# Nanobody recognition of an AtuA-like ferredoxin-fold protein

The target was an AtuA-like ferredoxin-fold domain-containing protein.

Target sequence: MRKVLLREIAHSRSGDKGDTSNVGVVPYDEKNYELIKEQVTVGRVRELFGELVQGEITRFEFDGLKAINFVMKNALSGGVSRSLNLDTHGKSWSNLILRLEIEIP

Starting nanobody, numbered sequentially along the chain: QVQLQESGGGLVQPGGSLRLSCAASGFTDDLYFLSWVRQAPGEGREWVSYISWSGTTTYYADSVKGRFTIARDNVKNTLYLLMDSLKSDDTAVYYCARIDIALLMGNLDDAVDVWGQGTQVTVSS

Computed backbone of the complex, before any changes:
């Protein structure tokens, strides 16, 4: 097993609506989908995002698209810097989740 | 700014074939899913087929599996649905739909950010 960053094996996009945010993860190679589901857990996402997410985190799995999505309540990134993300180095949910370390065979 | 334009629908006899096309214009981002949805008269919408962003994984509703083939040409930004062995139950308006994972808030329907106008397929027996 070797360690890689999630960004090396997956793409991510994020979005906001009100106090709810989401971040989706899509493997570049769909053979890695089950491995990503196994390792990119709500627990690891909660740990990574820390105080940026004060509410519930729920993971949804869309096996037909080979995609997972985390829905996060009371998330601060939309409130902290939506207008400022253009002026600061971006701290999108996708950039953060893509830093997760993943073990691959 | 993204537009989806379906074509290829029409009237066909049972057992016949049709090829639907969906031309996408204004496409500027590489993380979107393309799909076919149909709606028969008096029915709700049914997900017919969708294809992963990479084009290597496909999904088909059980009602069309083995008869329909989805394909995506990323160079031409065109989605195809090849429909063979058509039955009267396949009569519907067929929509091309783009799914943005950034809108995926617990169900697939809410993640559609662009719908096409639809093309009518009628299988008459």
């Amino acid at each position: 097993m070797r360690k890689v960053l999630l960004r090396e094996i997956a793409h991510s996009r994020s979005g906001d609506k009100g106090d709810t945010s989401n971040v989706g993860v899509v493997p570049y190679d769909e053979k890695n989908y089950e491995l990503i589901k196994e390792q990119v857990t709500v627990g690891r996402v909660r740990e990574l995002f820390g105080e940026l997410v004060q509410g519930e985190i729920t993971r949804f799995e869309f096996d037909g698209l080979k995609a997972i999505n985390f829905v996060m309540k009371n998330a601060l990134s939309g409130g902290v810097s939506r207008s400022l993300n253009l002026d600061t180095h971006g701290k999108s949910w996708s950039n953060l989740i893509l830093r997760l370390e993943i073990e691959i065979p | 700014q993204v537009q989806l334009q379906e074509s290829g629908g029409g009237l066909v006899q049972p057992g016949g074939s049709l090829r639907l096309s969906c031309a996408a214009s204004g496409f500027t981002d590489d993380l979107y899913f393309l799909s076919w949805v149909r709606q028969a008269p008096g029915e709700g919408r049914e997900w017919v087929s969708y294809i992963s962003w990479s084009g290597t994984t496909t999904y088909y509703a059980d009602s069309v599996k083995g008869r329909f083939t989805i394909a995506r040409d990323n160079v031409k930004n065109t989605l195809y649905l090849l429909m063979d062995s058509l039955k009267s139950d396949d009569t519907a308006v067929y929509y091309c739909a783009r799914i943005d994972i950034a809108l995926l808030m617990g169900n697939l329907d809410d993640a559609v950010d662009v719908w096409g106008q639809g093309t009518q397929v009628t299988v008459s027996s």

Every structure and outcome here reflects a computed view of the interface, and none was measured.

## F33Y/M105G

The interaction made by the F33Y/M105G mutant was predicted to keep the strength of the starting design, which remained the incumbent. In CDR1, F33 had rested against target V26 and L65; tyrosine kept the L65 contact and added a hydrogen bond to that residue's backbone. In CDR3, M105 had covered target T20, N22 and V71, whereas glycine only grazed the surface. A gain may have offset a loss, but the pair did not separate the two effects.

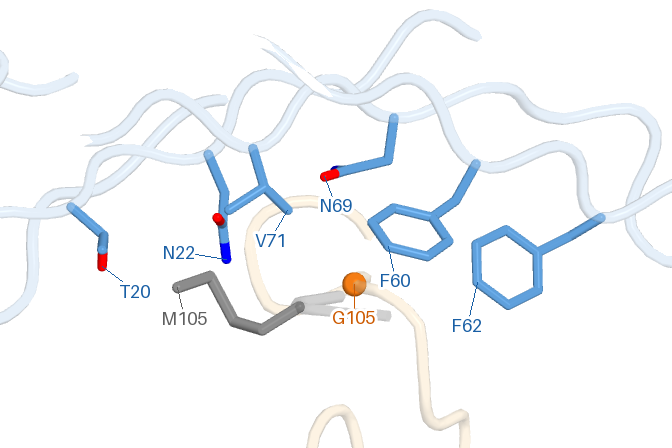
M105G near target T20, N22 and V71, with the old side chain in gray, the replacement in orange and target residues in blue. The close-ups each come from a single predicted structure, whose polar contacts are dashed; the description keeps to bonds found in a majority of the models.

## S52A

As for S52A, the binder was predicted to bind about as well as before, and the replacement was not kept. In CDR2, S52 had hydrogen-bonded to target E30. Alanine lacked the hydroxyl and merely brushed target G64, L65 and K66. Binder S54, T56 and T57 also bonded to that glutamate, which probably made this donor dispensable.

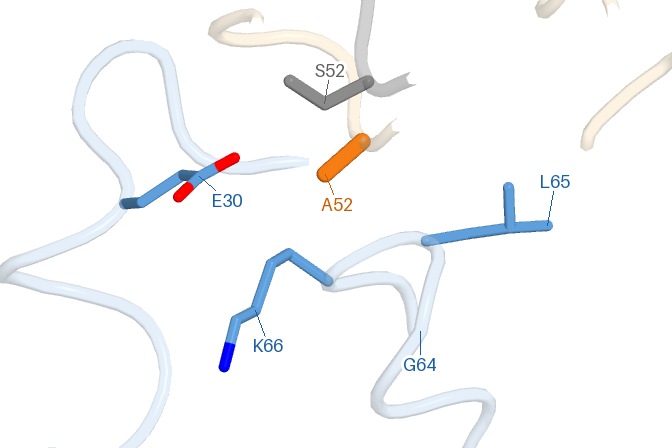
S52A with target E30, G64, L65 and K66.

## D30P/F33Q

Predicted binding under D30P/F33Q was improved, and this CDR1 mutant became the incumbent. Binder D30 had scarcely reached target H11, but proline settled against it. Glutamine at 33 retained the phenylalanine's contact with target L65 and gave up V26.

The surrounding contacts shifted too. Binder D29 met target R13, binder L31 reached target G24, and binder I101 gained a backbone hydrogen bond to target N69. Meanwhile, target R13 lost its hydrogen bond with binder Y32 and its packing with I101 and A102. Proline restricts the backbone and may have steadied the loop, although neither replacement could be credited alone.

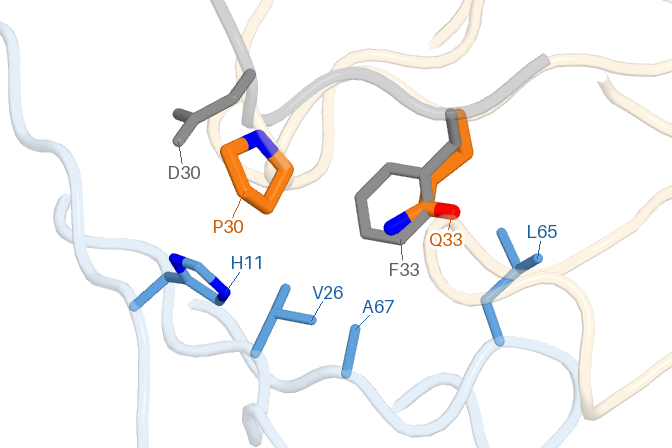
D30P and F33Q with target H11, V26, L65 and A67.

## S52E

The modelled interaction of the S52E mutant lost much strength against the incumbent, and no reliable binding arrangement emerged. The CDR2 serine had donated a hydrogen bond to target E30. Since alanine had been tolerated in the starting design, the likelier trouble was the glutamate itself, a larger, negative side chain introduced beside another carboxylate.

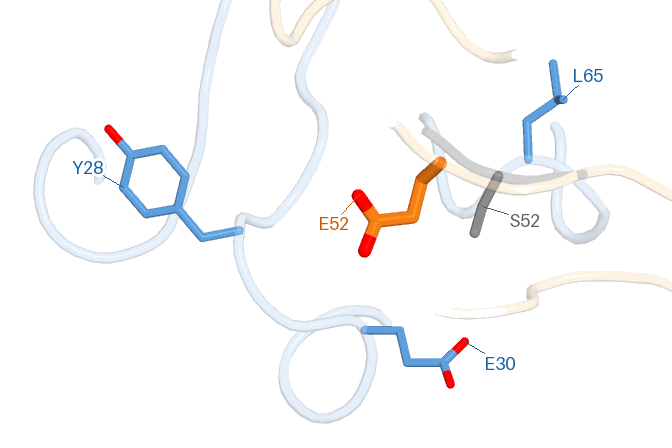
S52E with target Y28, E30 and L65.

## P30G/T56I

With P30G/T56I, the binder was expected to bind far worse, and it could not be placed on the target with confidence. Glycine removed the CDR1 ring that had met target H11 and allowed more backbone freedom. Isoleucine removed the CDR2 hydroxyl that had bonded to target E30. Either change, or both, could have been responsible.

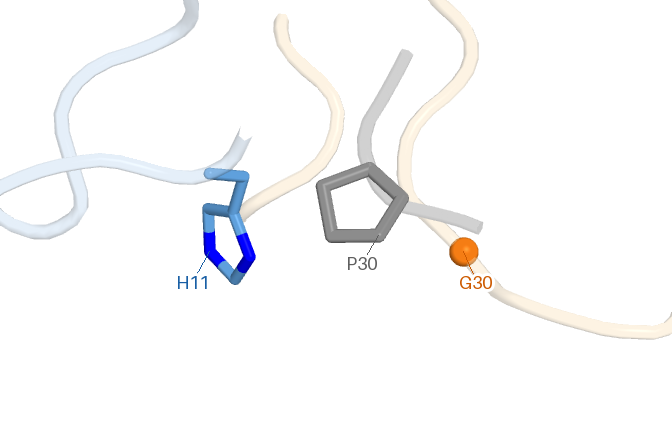
P30G near target H11, with the mutant laid onto the earlier design's pose.

## P30D/D100G

Computed binding under P30D/D100G was severely impaired, leaving no trustworthy arrangement to inspect. P30D restored the original aspartate near target H11, while D100G removed a CDR3 salt bridge to target R13. The starting design had accommodated aspartate at 30, so suspicion fell on the lost bridge, although D100G was never examined alone.

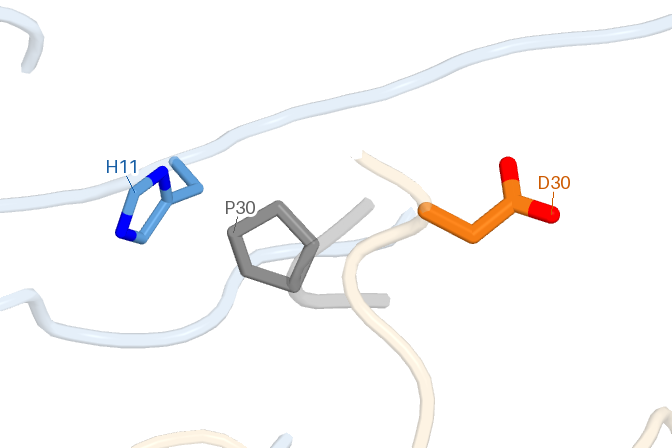
P30D near target H11, with the mutant superimposed on the earlier design's pose.

## Y50R/L108T

The Y50R/L108T mutant was predicted to interact far more weakly than the incumbent, and its position on the target was uncertain. Y50 in CDR2 had lain across target F62, G64 and L65, and L108 in CDR3 had met the same phenylalanine. A charged arginine and a smaller, more polar threonine were plausibly poor partners for this nonpolar patch.

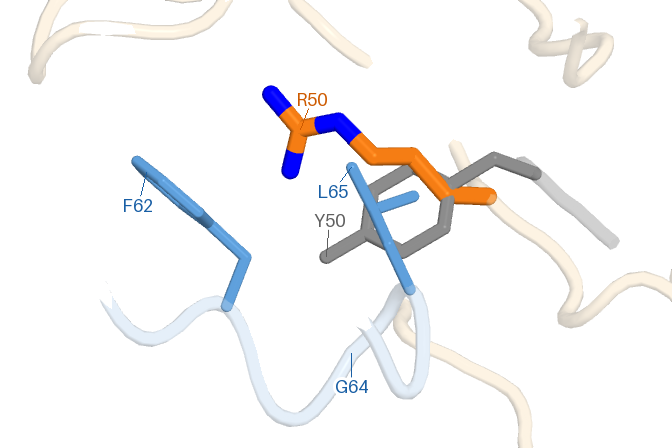
Y50R with target F62, G64 and L65.

## Y32D/L108D

As for Y32D/L108D, the binder ended up with much worse predicted binding and no dependable docking geometry. Y32 in CDR1 had leaned against target R13, and L108 in CDR3 against target F62. An aspartate near arginine might have seemed attractive, but both replacements removed packing surface, and the second probably put a charge beside an aromatic ring.

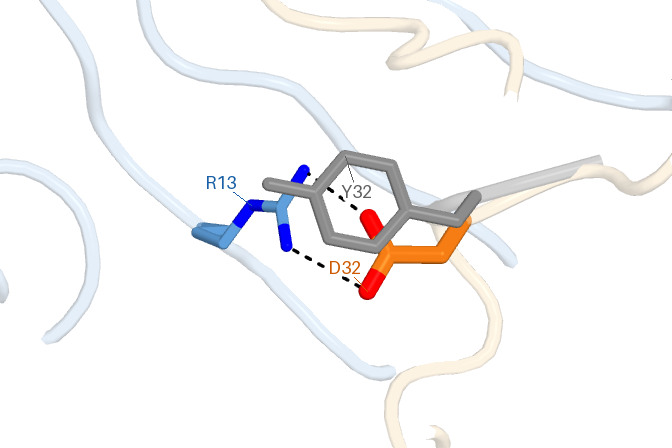
Y32D with target R13.

## T56V/L103W

Binding under T56V/L103W was predicted to be impaired. Valine preserved the shape of the CDR2 threonine but could not make its hydrogen bond to target E30. In CDR3, L103 had only skimmed target N69, whereas tryptophan reached target G15, K17 and N22. Binder D29 also lost a salt bridge to target R13. The added contact surface apparently failed to repay the polar losses, though the individual contributions were unresolved.

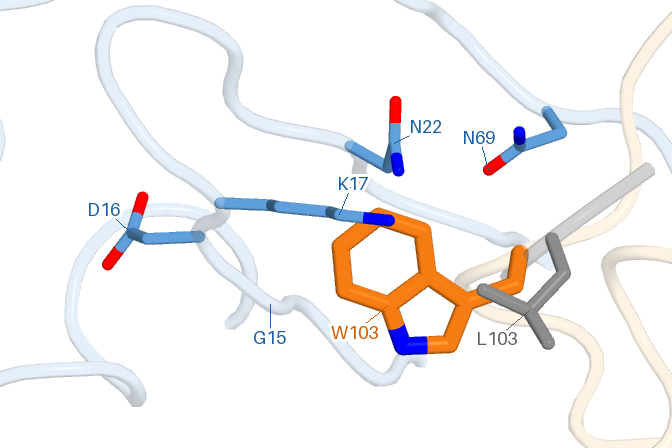
L103W with target G15, K17, N22 and N69.

## P30L

The interaction computed for P30L fell far below that of the incumbent, with no convincing placement of the binder. This mutant isolated the CDR1 position facing target H11. Leucine offered ample nonpolar surface, so the result suggested that proline's compact shape or backbone constraint mattered more than hydrophobicity.

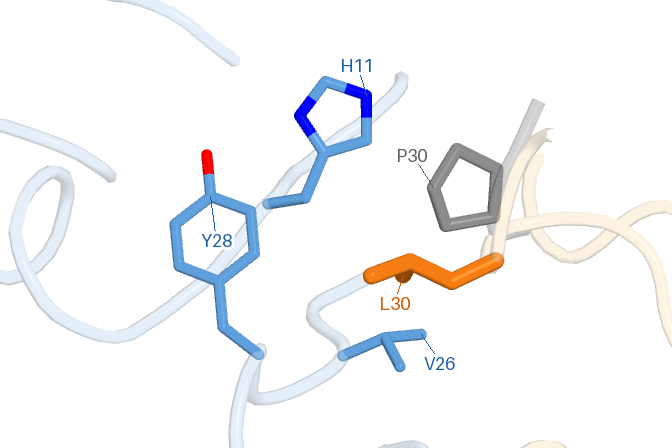
P30L with target H11, V26 and Y28.

## W53F/T57L

With W53F/T57L in CDR2, the binder was modelled as binding far worse, and its new contacts could not be reliably assigned. W53 had made only glancing contact with target H11. T57 had been more involved, bonding to target E30 through both backbone and side-chain interactions and resting on target K66. Losing the threonine therefore seemed the likelier cause, although a role for the smaller ring at 53 was not excluded.

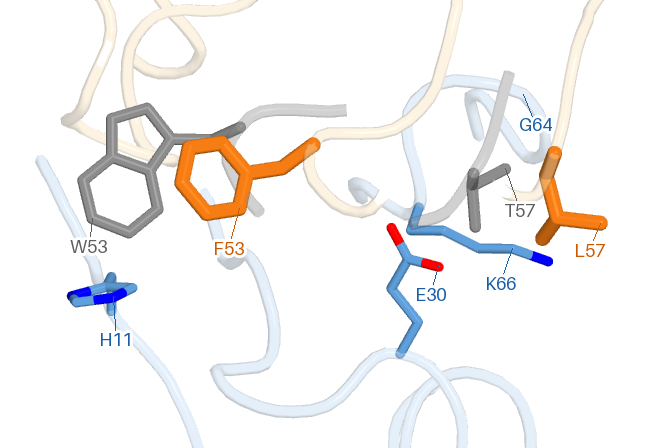
W53F and T57L with target H11, E30, G64 and K66.

## P30N

Predicted binding under P30N was greatly impaired. Asparagine stayed against target H11, as proline had, and even formed a hydrogen bond to it. Elsewhere in CDR1, however, D29 lost its packing and salt bridge with target R13, and L31 lost target S12. This supported the idea that proline positioned its neighbours, a function that a new local hydrogen bond did not replace.

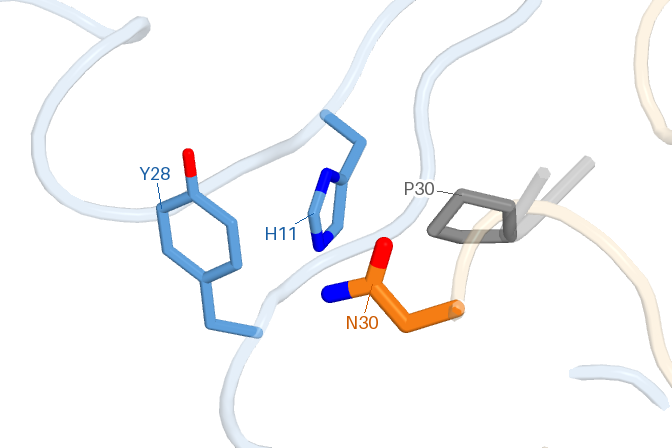
P30N with target H11 and Y28.

## P30G/M105G

The P30G/M105G mutant lost much of the incumbent's predicted strength and gave no well-defined complex. It removed both the CDR1 ring against target H11 and the CDR3 methionine, which in the incumbent lay against target F60 and V71. Glycines in both loops probably combined lost packing with greater flexibility.

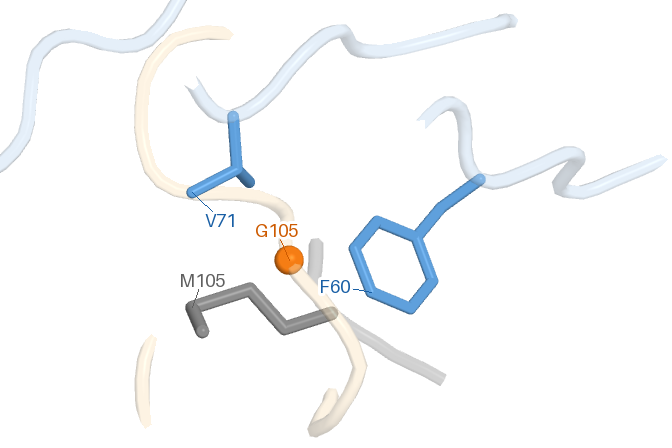
M105G with target F60 and V71.

## T57Y

As for T57Y, the binder was expected to bind far worse. Tyrosine lay against target E30 but reproduced neither the threonine's hydrogen bonds to it nor its contact with target K66. Neighbouring binder T56 also lost its bond to the glutamate, and binder I101 its backbone bond to target N69. A hydroxyl evidently did not suffice at this CDR2 position, probably because the ring carried it too far from the backbone.

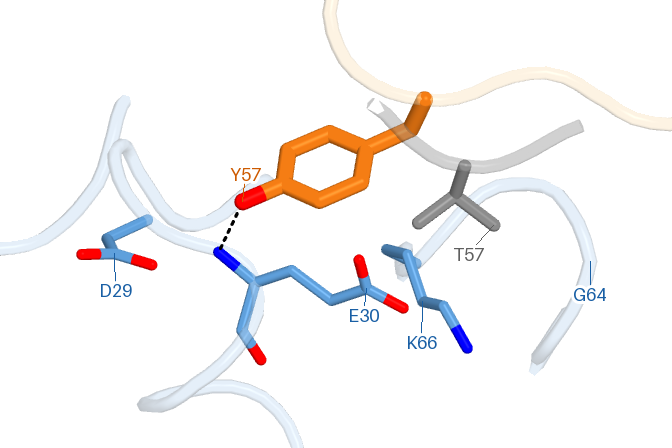
T57Y with target D29, E30, G64 and K66.

## P30S/M105T

Modelled binding under P30S/M105T was impaired. Serine in CDR1 only brushed target H11 and V26, while the shorter threonine in CDR3 kept target V71 but lost F60. Binder Y32 and Q33 gained hydrogen bonds to target R13 and the L65 backbone, respectively, yet binder D29 again lost its salt bridge. The new bonds seemingly did not compensate for the poorer fit.

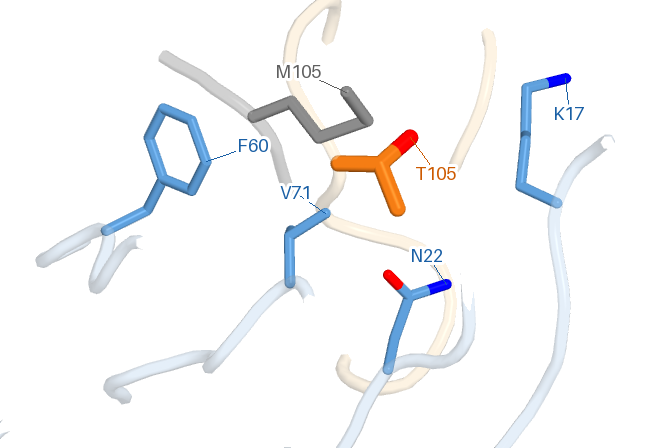
M105T with target K17, N22, F60 and V71.

## M105G

The interaction made by M105G alone lost predicted strength against the incumbent. Without the methionine, this CDR3 position hardly reached target F60 and V71. The effects extended to CDR1, where D29 parted from target R13 and L31 from target G24. The same replacement had been tolerated alongside F33Y in the starting design, so its cost apparently depended on the surrounding sequence.

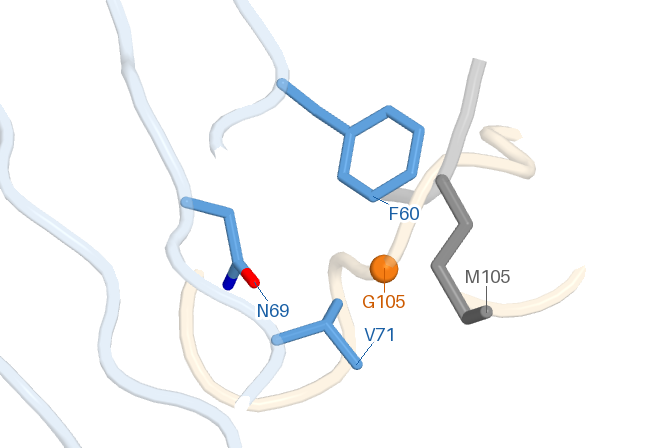
M105G with target F60, N69 and V71.

## A102V

With A102V, the binder was predicted to bind better, and the replacement joined D30P/F33Q in the incumbent. The CDR3 alanine had made a backbone hydrogen bond to target N69. Valine kept it, added a backbone bond to target N22 and pressed against target R13, although binder I101 lost target V26. The branched side chain may have filled a small space while favoring an extended backbone suited to the target's strands.

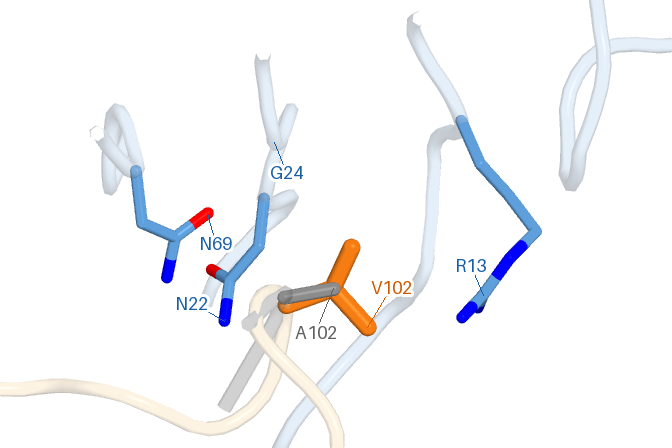
A102V with target R13, N22, G24 and N69.

## I51L

Computed binding under I51L was improved, and this replacement was also carried forward. Isoleucine and leucine at this CDR2 position both made only marginal contact with target L65, so direct contacts did not explain the gain. Adjacent binder S52 newly met target K66, suggesting a small adjustment of the loop.

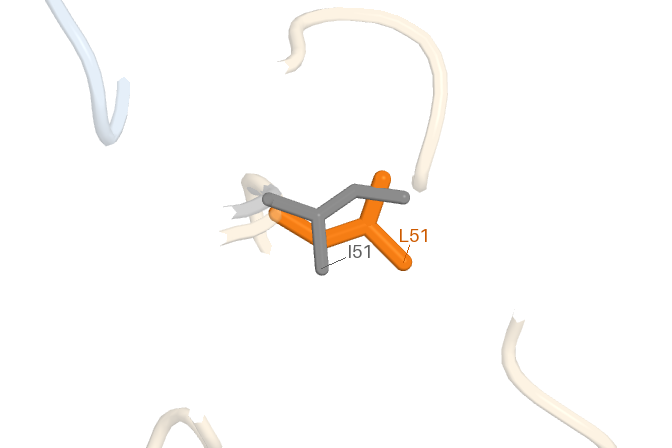
I51L, with no target residue near enough to be drawn.

## L104M

The L104M mutant was predicted to keep the strength of the incumbent and was not adopted. Like leucine, methionine lay against target F62 and maintained the backbone hydrogen bond to target N69. This CDR3 position appeared to accept either of these similarly sized nonpolar side chains.

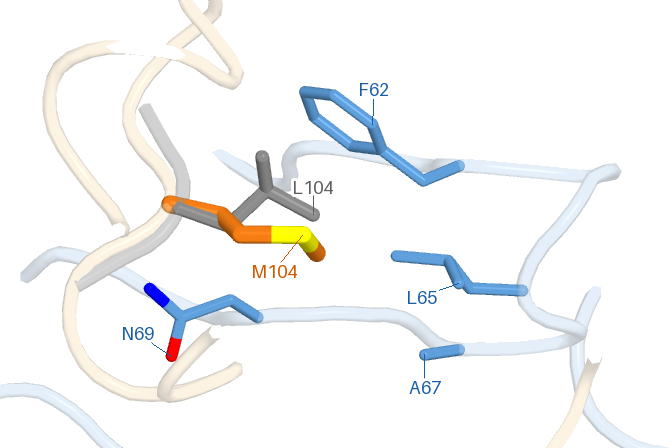
L104M with target F62, L65, A67 and N69.

## D30P/F33Q/I51L/A102V and the target's preferences

The best design carried D30P/F33Q/I51L/A102V. It was predicted to bind far better than the starting nanobody, and its interface was modelled with confidence.

Final sequence: QVQLQESGGGLVQPGGSLRLSCAASGFTDPLYQLSWVRQAPGEGREWVSYLSWSGTTTYYADSVKGRFTIARDNVKNTLYLLMDSLKSDDTAVYYCARIDIVLLMGNLDDAVDVWGQGTQVTVSS

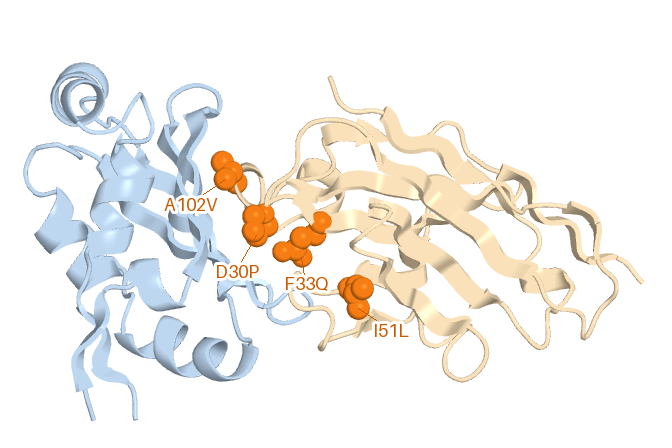
The final complex, with the target in pale blue, the binder in pale orange and side chains differing from the start as orange spheres.

Around target H11 and R13, the predictions favored proline at binder position 30, with L31 and Y32 supplying packing and the acidic D29 and D100 pairing with the arginine. Every mutant that replaced the proline fared worse, including those with only leucine or asparagine substituted. Binder Q33 accompanied the proline, but its own contribution was not isolated.

At target E30, they favored short hydroxyl-bearing side chains at binder positions 52, 54, 56 and 57. Position 52 tolerated alanine in the starting design, whereas glutamate there or tyrosine at 57 was strongly disfavored. Leucine was preferred to isoleucine at 51, probably for an indirect reason.

Across target F60, F62, L65 and V71, the predictions favored aromatic or aliphatic cover from binder Y50, I99, I101, L104, M105 and L108, with methionine an acceptable alternative at 104. Valine was preferred to alanine at 102, within the CDR3 stretch that made backbone hydrogen bonds to target N22 and N69. The changes to avoid, on evidence drawn partly from paired replacements, were charges against this nonpolar surface, glycine in place of contacting side chains, and new contacts obtained at the expense of the bonds to target R13 and E30.